Editing a minibinder against a GNAT family acetyltransferase

The target was an acetyltransferase (GNAT) family protein from Pseudomonadota.

Target sequence: MRLCKCSCSTAKTTRAWSDNQDSPIGLGRVIGDGGCFFVITDIAVIPQHQKKGVGDRIMRALMNYIQRHAPPSAYISLIASHGTPAFYARYGFEPALPPERAGMFLRIA

Starting binder sequence: QSVEEILRNSNIKNEEDRREIDRLLAEIKEAIRKGESDSEISSLMAKLLRIVEKNAGKPSKSGLVVYAFAFKRGGKERALVVELAQ

Backbone model:
Amino acid sequence: MRLCKCSCSTAKTTRAWSDNQDSPIGLGRVIGDGGCFFVITDIAVIPQHQKKGVGDRIMRALMNYIQRHAPPSAYISLIASHGTPAFYARYGFEPALPPERAGMFLRIA
Amino acid sequence: QSVEEILRNSNIKNEEDRREIDRLLAEIKEAIRKGESDSEISSLMAKLLRIVEKNAGKPSKSGLVVYAFAFKRGGKERALVVELAQ
Repeated sequence: MRLCKCSCSTAKTTRAWSDNQDSPIGLGRVIGDGGCFFVITDIAVIPQHQKKGVGDRIMRALMNYIQRHAPPSAYISLIASHGTPAFYARYGFEPALPPERAGMFLRIA
Repeated sequence: QSVEEILRNSNIKNEEDRREIDRLLAEIKEAIRKGESDSEISSLMAKLLRIVEKNAGKPSKSGLVVYAFAFKRGGKERALVVELAQ
């Protein structure tokens, strides 16, 4: 999951304008079983376009797709990177928190 | 970490596939620059994403994979959706 870091530096606005080159600047991916279950697996925005609404456009496109194709009881999950839960909350996602729930994951090496 | 880097690094071990991804990215950039239709851009992106999914090691015959991708053209951000139904 990659709503990546915010920019900081001052290398200055001139370079940033030259990087606006009509190329892909963000990507989002969701998988489903063709039924009620969906997982958002990846959302990434290139650094110079972060915090400028690109992630919101990607999420709205994905959520619109899911809303048109999922039954009312559909379940959408994700593992949010550190610092991003508030972003997903805007779309209705709730944290899985003890004691009621826990998120679990495993990476096969 | 750029979108291009993500697409190139997604388990692409086949040299021919890596070159095809690079070629498709260049075509997508040119299509965006020339103001080609959303349908044309989405078609190119679907071809690229099929290569990425193939190299992830699992065909999506019984499942659903949907991408949204964003780009900027003329100062406006757009996002298009591509469903990879095989």

All structures and outcomes here were computed, not measured in an assay.

Step 1. Carrying E83P, the modelled complex appeared as stable as the parent (the best design so far, here the starting binder). Glu83, in the binder's second strand, had hydrogen-bonded to target Tyr65. Proline rested against that tyrosine instead, and binder Leu64 lost its side-chain contact with target Gly32. The hydrogen bond seemed dispensable, but the parent was kept.

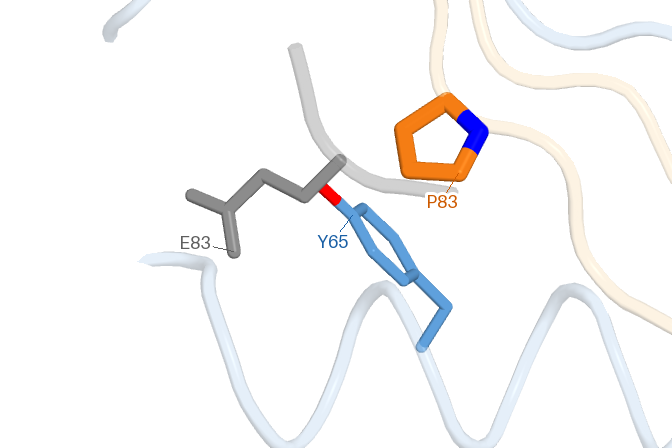
E83P beside target Tyr65, with the old side chain in gray, the new one in orange and target residues in blue. Dashes in these pictures mark polar contacts in a single prediction; only those that persist from model to model count as bonds in the text.

Step 2. A79P was expected to weaken binding greatly. Ala79, also in the second strand, had lain against target Arg57. Proline reached target Ala61 as well, but the binder shifted and its Val81 lost contact with that alanine. Proline lacks a backbone NH and fits poorly within a sheet, so it may have distorted the strand. The edit was dropped.

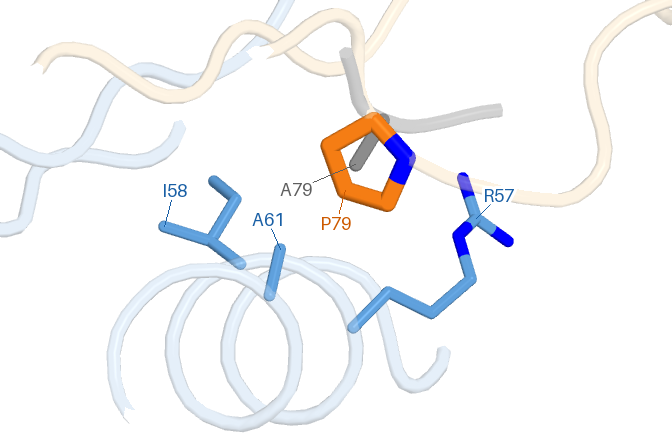
A79P with target Arg57, Ile58 and Ala61.

Step 3. The predicted effect of A70P and R73W on target engagement was a large reduction, and no reliable placement of the binder emerged. Both sites lay in its first strand. Ala70 had made backbone hydrogen bonds to target Ile25 and Gly26 and touched Ile58, whereas Arg73 only grazed target Asp22. Proline probably interrupted the strand pairing, although the tryptophan could have contributed. Neither edit was kept.

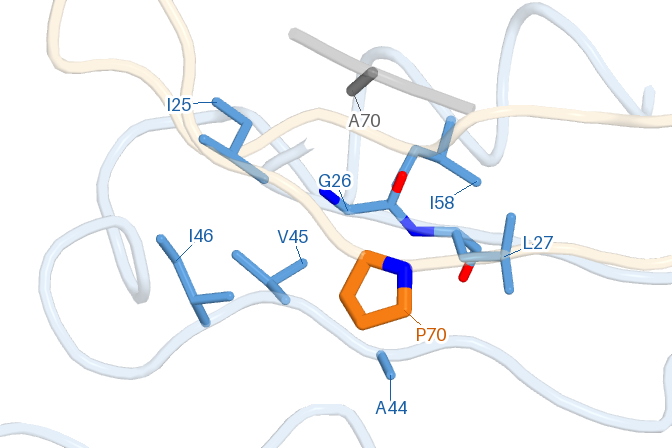
A70P, with the variant laid onto the parent's pose, near target Ile25, Gly26 and Ile58.

Step 4. With E53D and V65A, the modelled complex appeared less stable than the parent. Glu53, in the binder's third helix, had formed a salt bridge with target Arg29, which the shorter aspartate scarcely reached. Val65, in the first strand, had covered target Arg29 and Ile31, while alanine only brushed Val30 and Ile31. Either loss could explain the decline, and both edits were discarded.

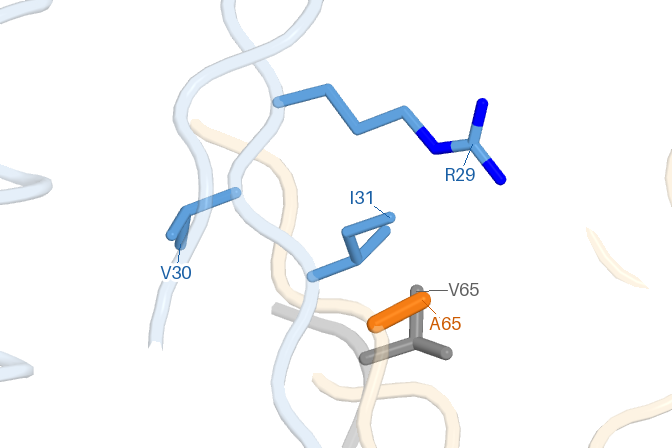
V65A with target Arg29, Val30 and Ile31.

Step 5. K72M was expected to improve binding. Lys72, in the binder's first strand, had lain against target Ile25 and His49, and methionine kept the same neighbours. The contacts alone therefore did not explain the gain, but an uncharged, flexible chain plausibly suited the isoleucine better and avoided the cost of shielding a charge from water. This design became the parent.

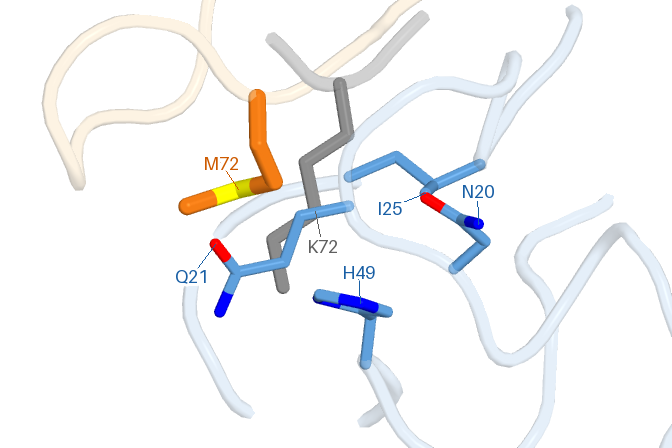
K72M with target Asn20, Gln21, Ile25 and His49.

Step 6. A56R left predicted target engagement comparable to the parent's. Ala56, in the third helix, had made no lasting contact. Arginine formed a salt bridge with target Asp42 but also pressed against the positively charged target Arg29, and binder Val65 lost touch with target Ile31. Attraction and repulsion may have cancelled, and the parent stood.

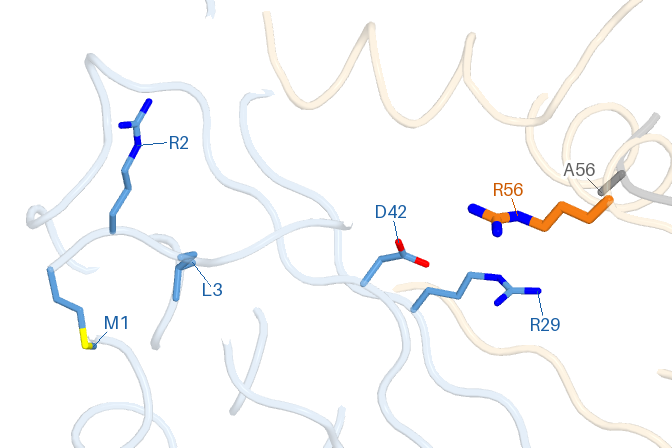
A56R with target Arg29 and Asp42.

Step 7. Carrying S10D and L64F, the modelled complex appeared less stable than the parent. In the binder's first helix, aspartate gained a hydrogen bond to target Ser7, where Ser10 had had no regular partner. In the first strand, phenylalanine preserved Leu64's backbone bond to target Gly32 but exchanged contact with target Tyr65 for Gly34 and Phe38. These changes gave no clear reason for the decline, and neither edit was retained.

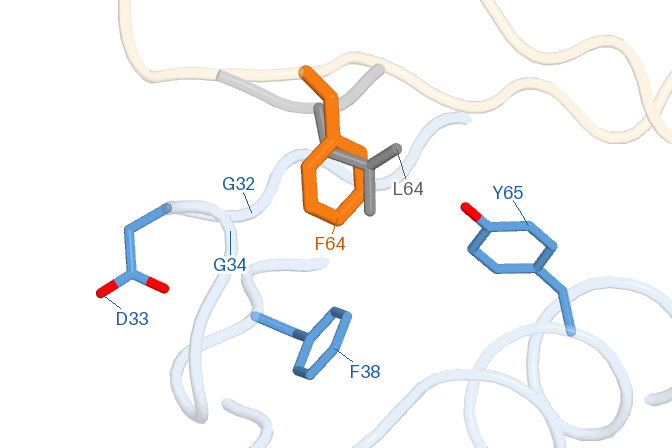
L64F with target Gly32, Gly34, Phe38 and Tyr65.

Step 8. V3L and V81I together were expected to improve binding. Val3, in the first helix, had touched target Ile25, Gly26, Leu27 and Ile46, of which leucine kept only Leu27. In the second strand, isoleucine lay against target Ala61 and Tyr65, as Val81 had. The binder shifted, bringing its Leu7 onto target Leu27 and its Leu64 onto target Phe38, while its Arg33 drew back from target Asp22. The larger nonpolar side chains may have seated it better, but neither could be credited alone. Both entered the parent.

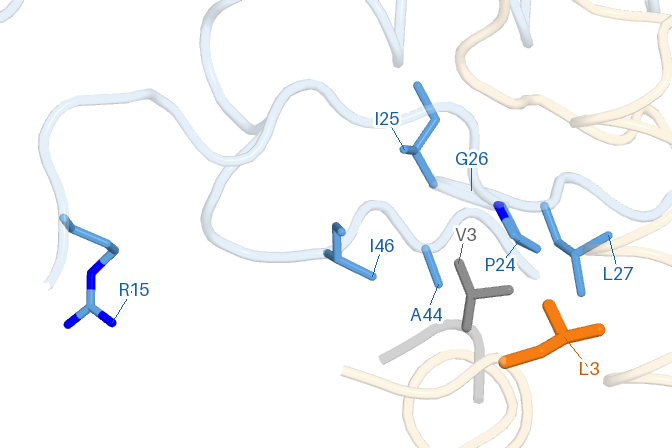
V3L with target Ile25, Gly26, Leu27 and Ile46.

Step 9. Y67Q sharply reduced predicted target engagement and left the binder without a dependable pose. Tyr67, in the first strand, had both hydrogen-bonded to target Arg29 and lain against it. Glutamine can form hydrogen bonds but offers no broad, flat face to an arginine, which suggested that the ring mattered. The parent was kept.

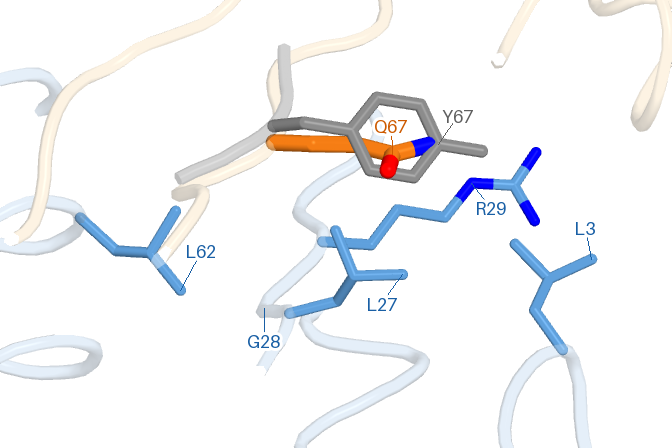
Y67Q with target Leu27, Gly28 and Arg29.

Step 10. With R8L and A79V, the modelled complex appeared less stable than the parent. Position 8, in the first helix, had no persistent target contact with either side chain. Valine at 79 added target Ala61 to the existing contact with Arg57, but the binder moved, and its Leu3 and Leu7 left target Leu27. Proline at 79 had also reached Ala61 and shifted the pose, so the site may have had little spare room, although R8L could not be excluded as a cause. Both edits were dropped.

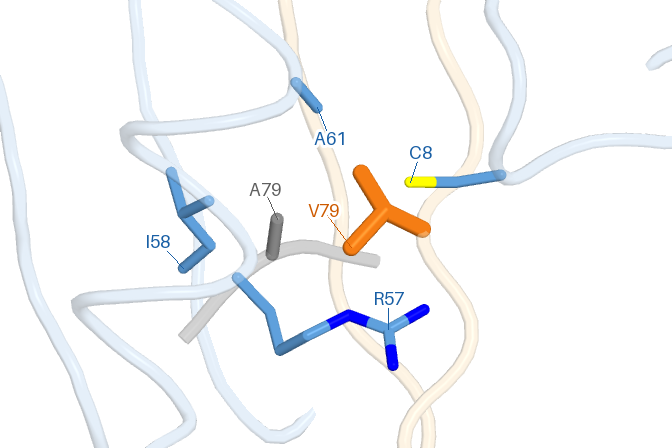
A79V, with the old binder laid onto the new pose, near target Arg57, Ile58 and Ala61.

Step 11. E83S was expected to leave binding about as it was. Serine gave up the glutamate's hydrogen bond and hardly reached target Tyr65, while binder Leu7 lost contact with target Leu27. Like the proline of step 1, it suggested that this second-strand side chain contributed little. Glu83 stayed.

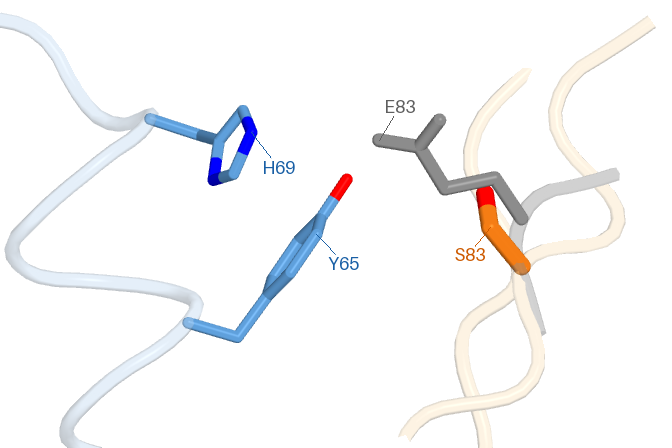
E83S with target Tyr65 and His69.

Step 12. The predicted effect of E53Y on target engagement was a large reduction. Tyrosine in the third helix made only glancing contact with target Arg29, so the salt bridge disappeared, and binder Tyr67 also lost its hydrogen bond to that arginine. Together with step 4, this suggested a need for both the charge and the reach of glutamate, perhaps to hold Arg29 beside Tyr67. The edit was discarded.

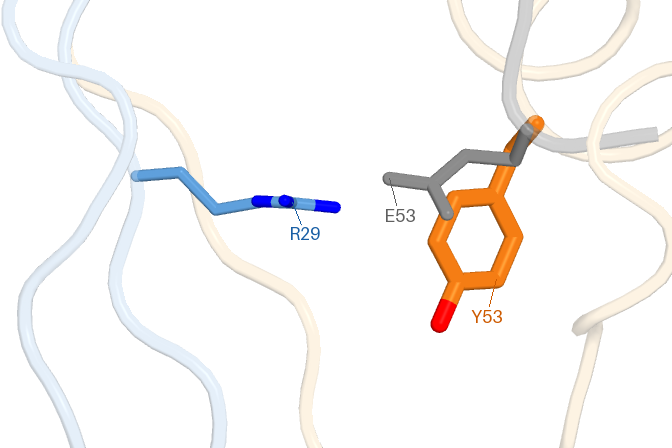
E53Y with target Arg29.

Step 13. Carrying R33F, the modelled complex appeared less stable than the parent. Arg33, in the second helix, had only skimmed target Asp22, and phenylalanine found no steady partner. The binder shifted, forming salt bridges from its own Asp22 and Lys29 to target Arg29 and Asp42, respectively, but losing the contacts of its Leu3 and Leu7 with target Leu27. The lost nonpolar packing may have outweighed the new charge pairs, though why the binder moved was unclear. Arg33 was retained.

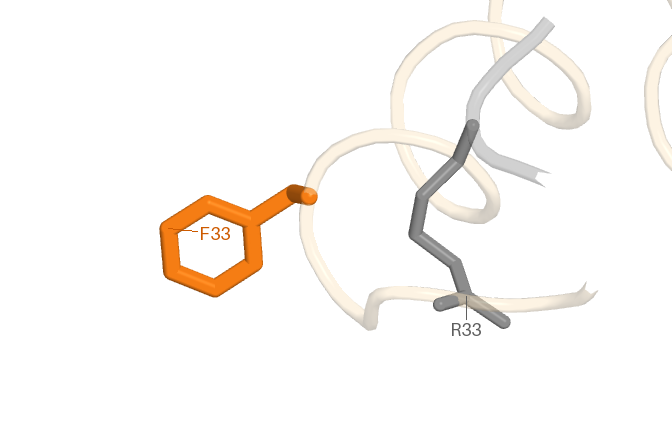
R33F, with the old binder laid onto the new pose and no target residue near enough to be drawn.

Step 14. L3F was expected to improve binding. Leucine in the first helix had touched only target Leu27, whereas phenylalanine spread across Pro24, Ile25, Gly26 and Leu27. Binder Ile6 gained contact with target Val45, though binder Leu7 left Leu27. Because glycine has no side chain, Gly26 probably left room for a ring to lie flat among the nonpolar residues. This design became the parent.

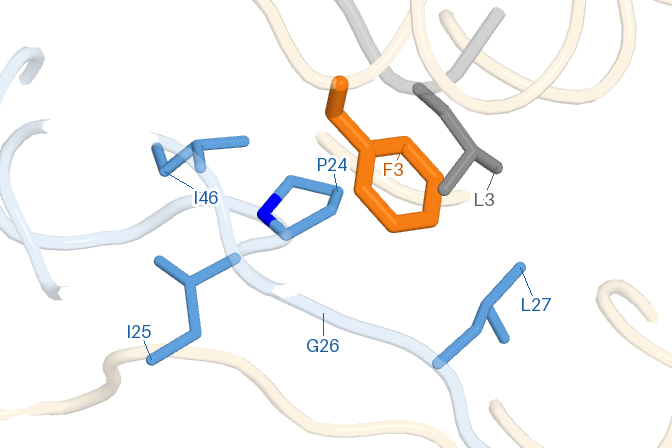
L3F with target Pro24, Ile25, Gly26 and Leu27.

Step 15. V66K greatly reduced predicted target engagement, and the binder could not be placed with confidence. Val66, in the first strand, had paired its backbone with target Val30 and fitted its side chain against target Val30 and Tyr65. Lysine would have brought a long, charged chain into this nonpolar site and removed a branched residue that favors strands. The parent was kept.

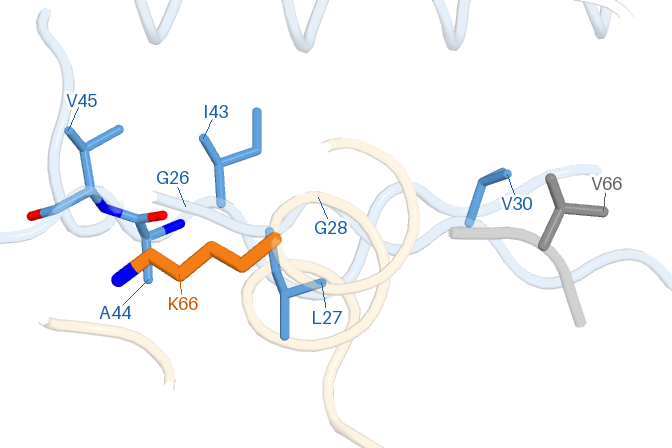
V66K, with the variant laid onto the parent's pose, near target Leu27, Gly28 and Val30.

Step 16. With L25Y and L64K, the modelled complex appeared as stable as the parent. In the second helix, tyrosine rested on target Pro24, which Leu25 had only grazed. In the first strand, lysine kept the backbone bond to target Gly32 and traded Leu64's packing against Gly32 and Phe38 for a hydrogen bond to target Tyr65. The edits may each have been neutral or may have offset one another. Neither was adopted.

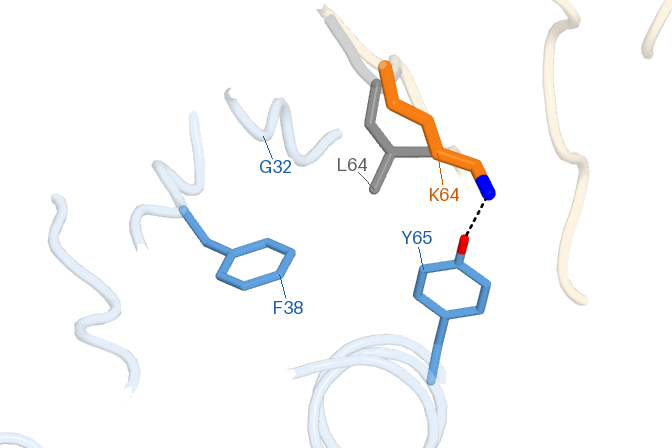
L64K with target Gly32, Phe38 and Tyr65.

The best design was that of step 14, which differed from the start by V3F, K72M and V81I. It had a confidently modelled interface and was predicted to bind far better than the starting binder.

Final binder sequence: QSFEEILRNSNIKNEEDRREIDRLLAEIKEAIRKGESDSEISSLMAKLLRIVEKNAGKPSKSGLVVYAFAFMRGGKERALIVELAQ

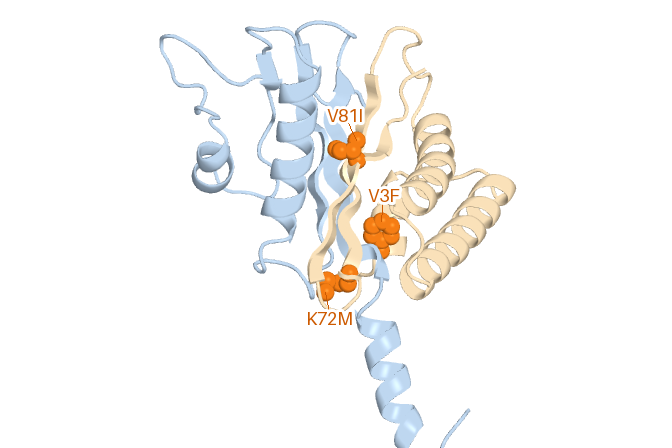
The whole final complex, with the target in pale blue, the binder in pale orange and the side chains that differ from the start as orange spheres.

Against this target, the predictions favored a binder strand that extended the target's sheet, with positions 64, 66, 68, 70 and 72 making backbone hydrogen bonds along the stretch from target Gly32 to Ser23. Around that pairing they favored nonpolar side chains: an aromatic ring at 3 over target Pro24 to Leu27, valine at 66 against target Val30 and Tyr65, and methionine at 72 beside target Ile25 and His49. The target helix bearing Arg57, Ala61 and Tyr65 was best met by a small alanine at 79 and an aliphatic residue at 81, although isoleucine's own contribution was never isolated. Target Arg29 was the key polar site, best served by glutamate at 53 and tyrosine at 67.

The predictions disfavored proline at 79 and probably at 70, a positive charge at 66, phenylalanine at 33, and loss of either Glu53 or Tyr67. Position 83 tolerated change, while extra contacts offered no predicted benefit when they came with a nearby like charge or displaced the binder's first helix from target Leu27.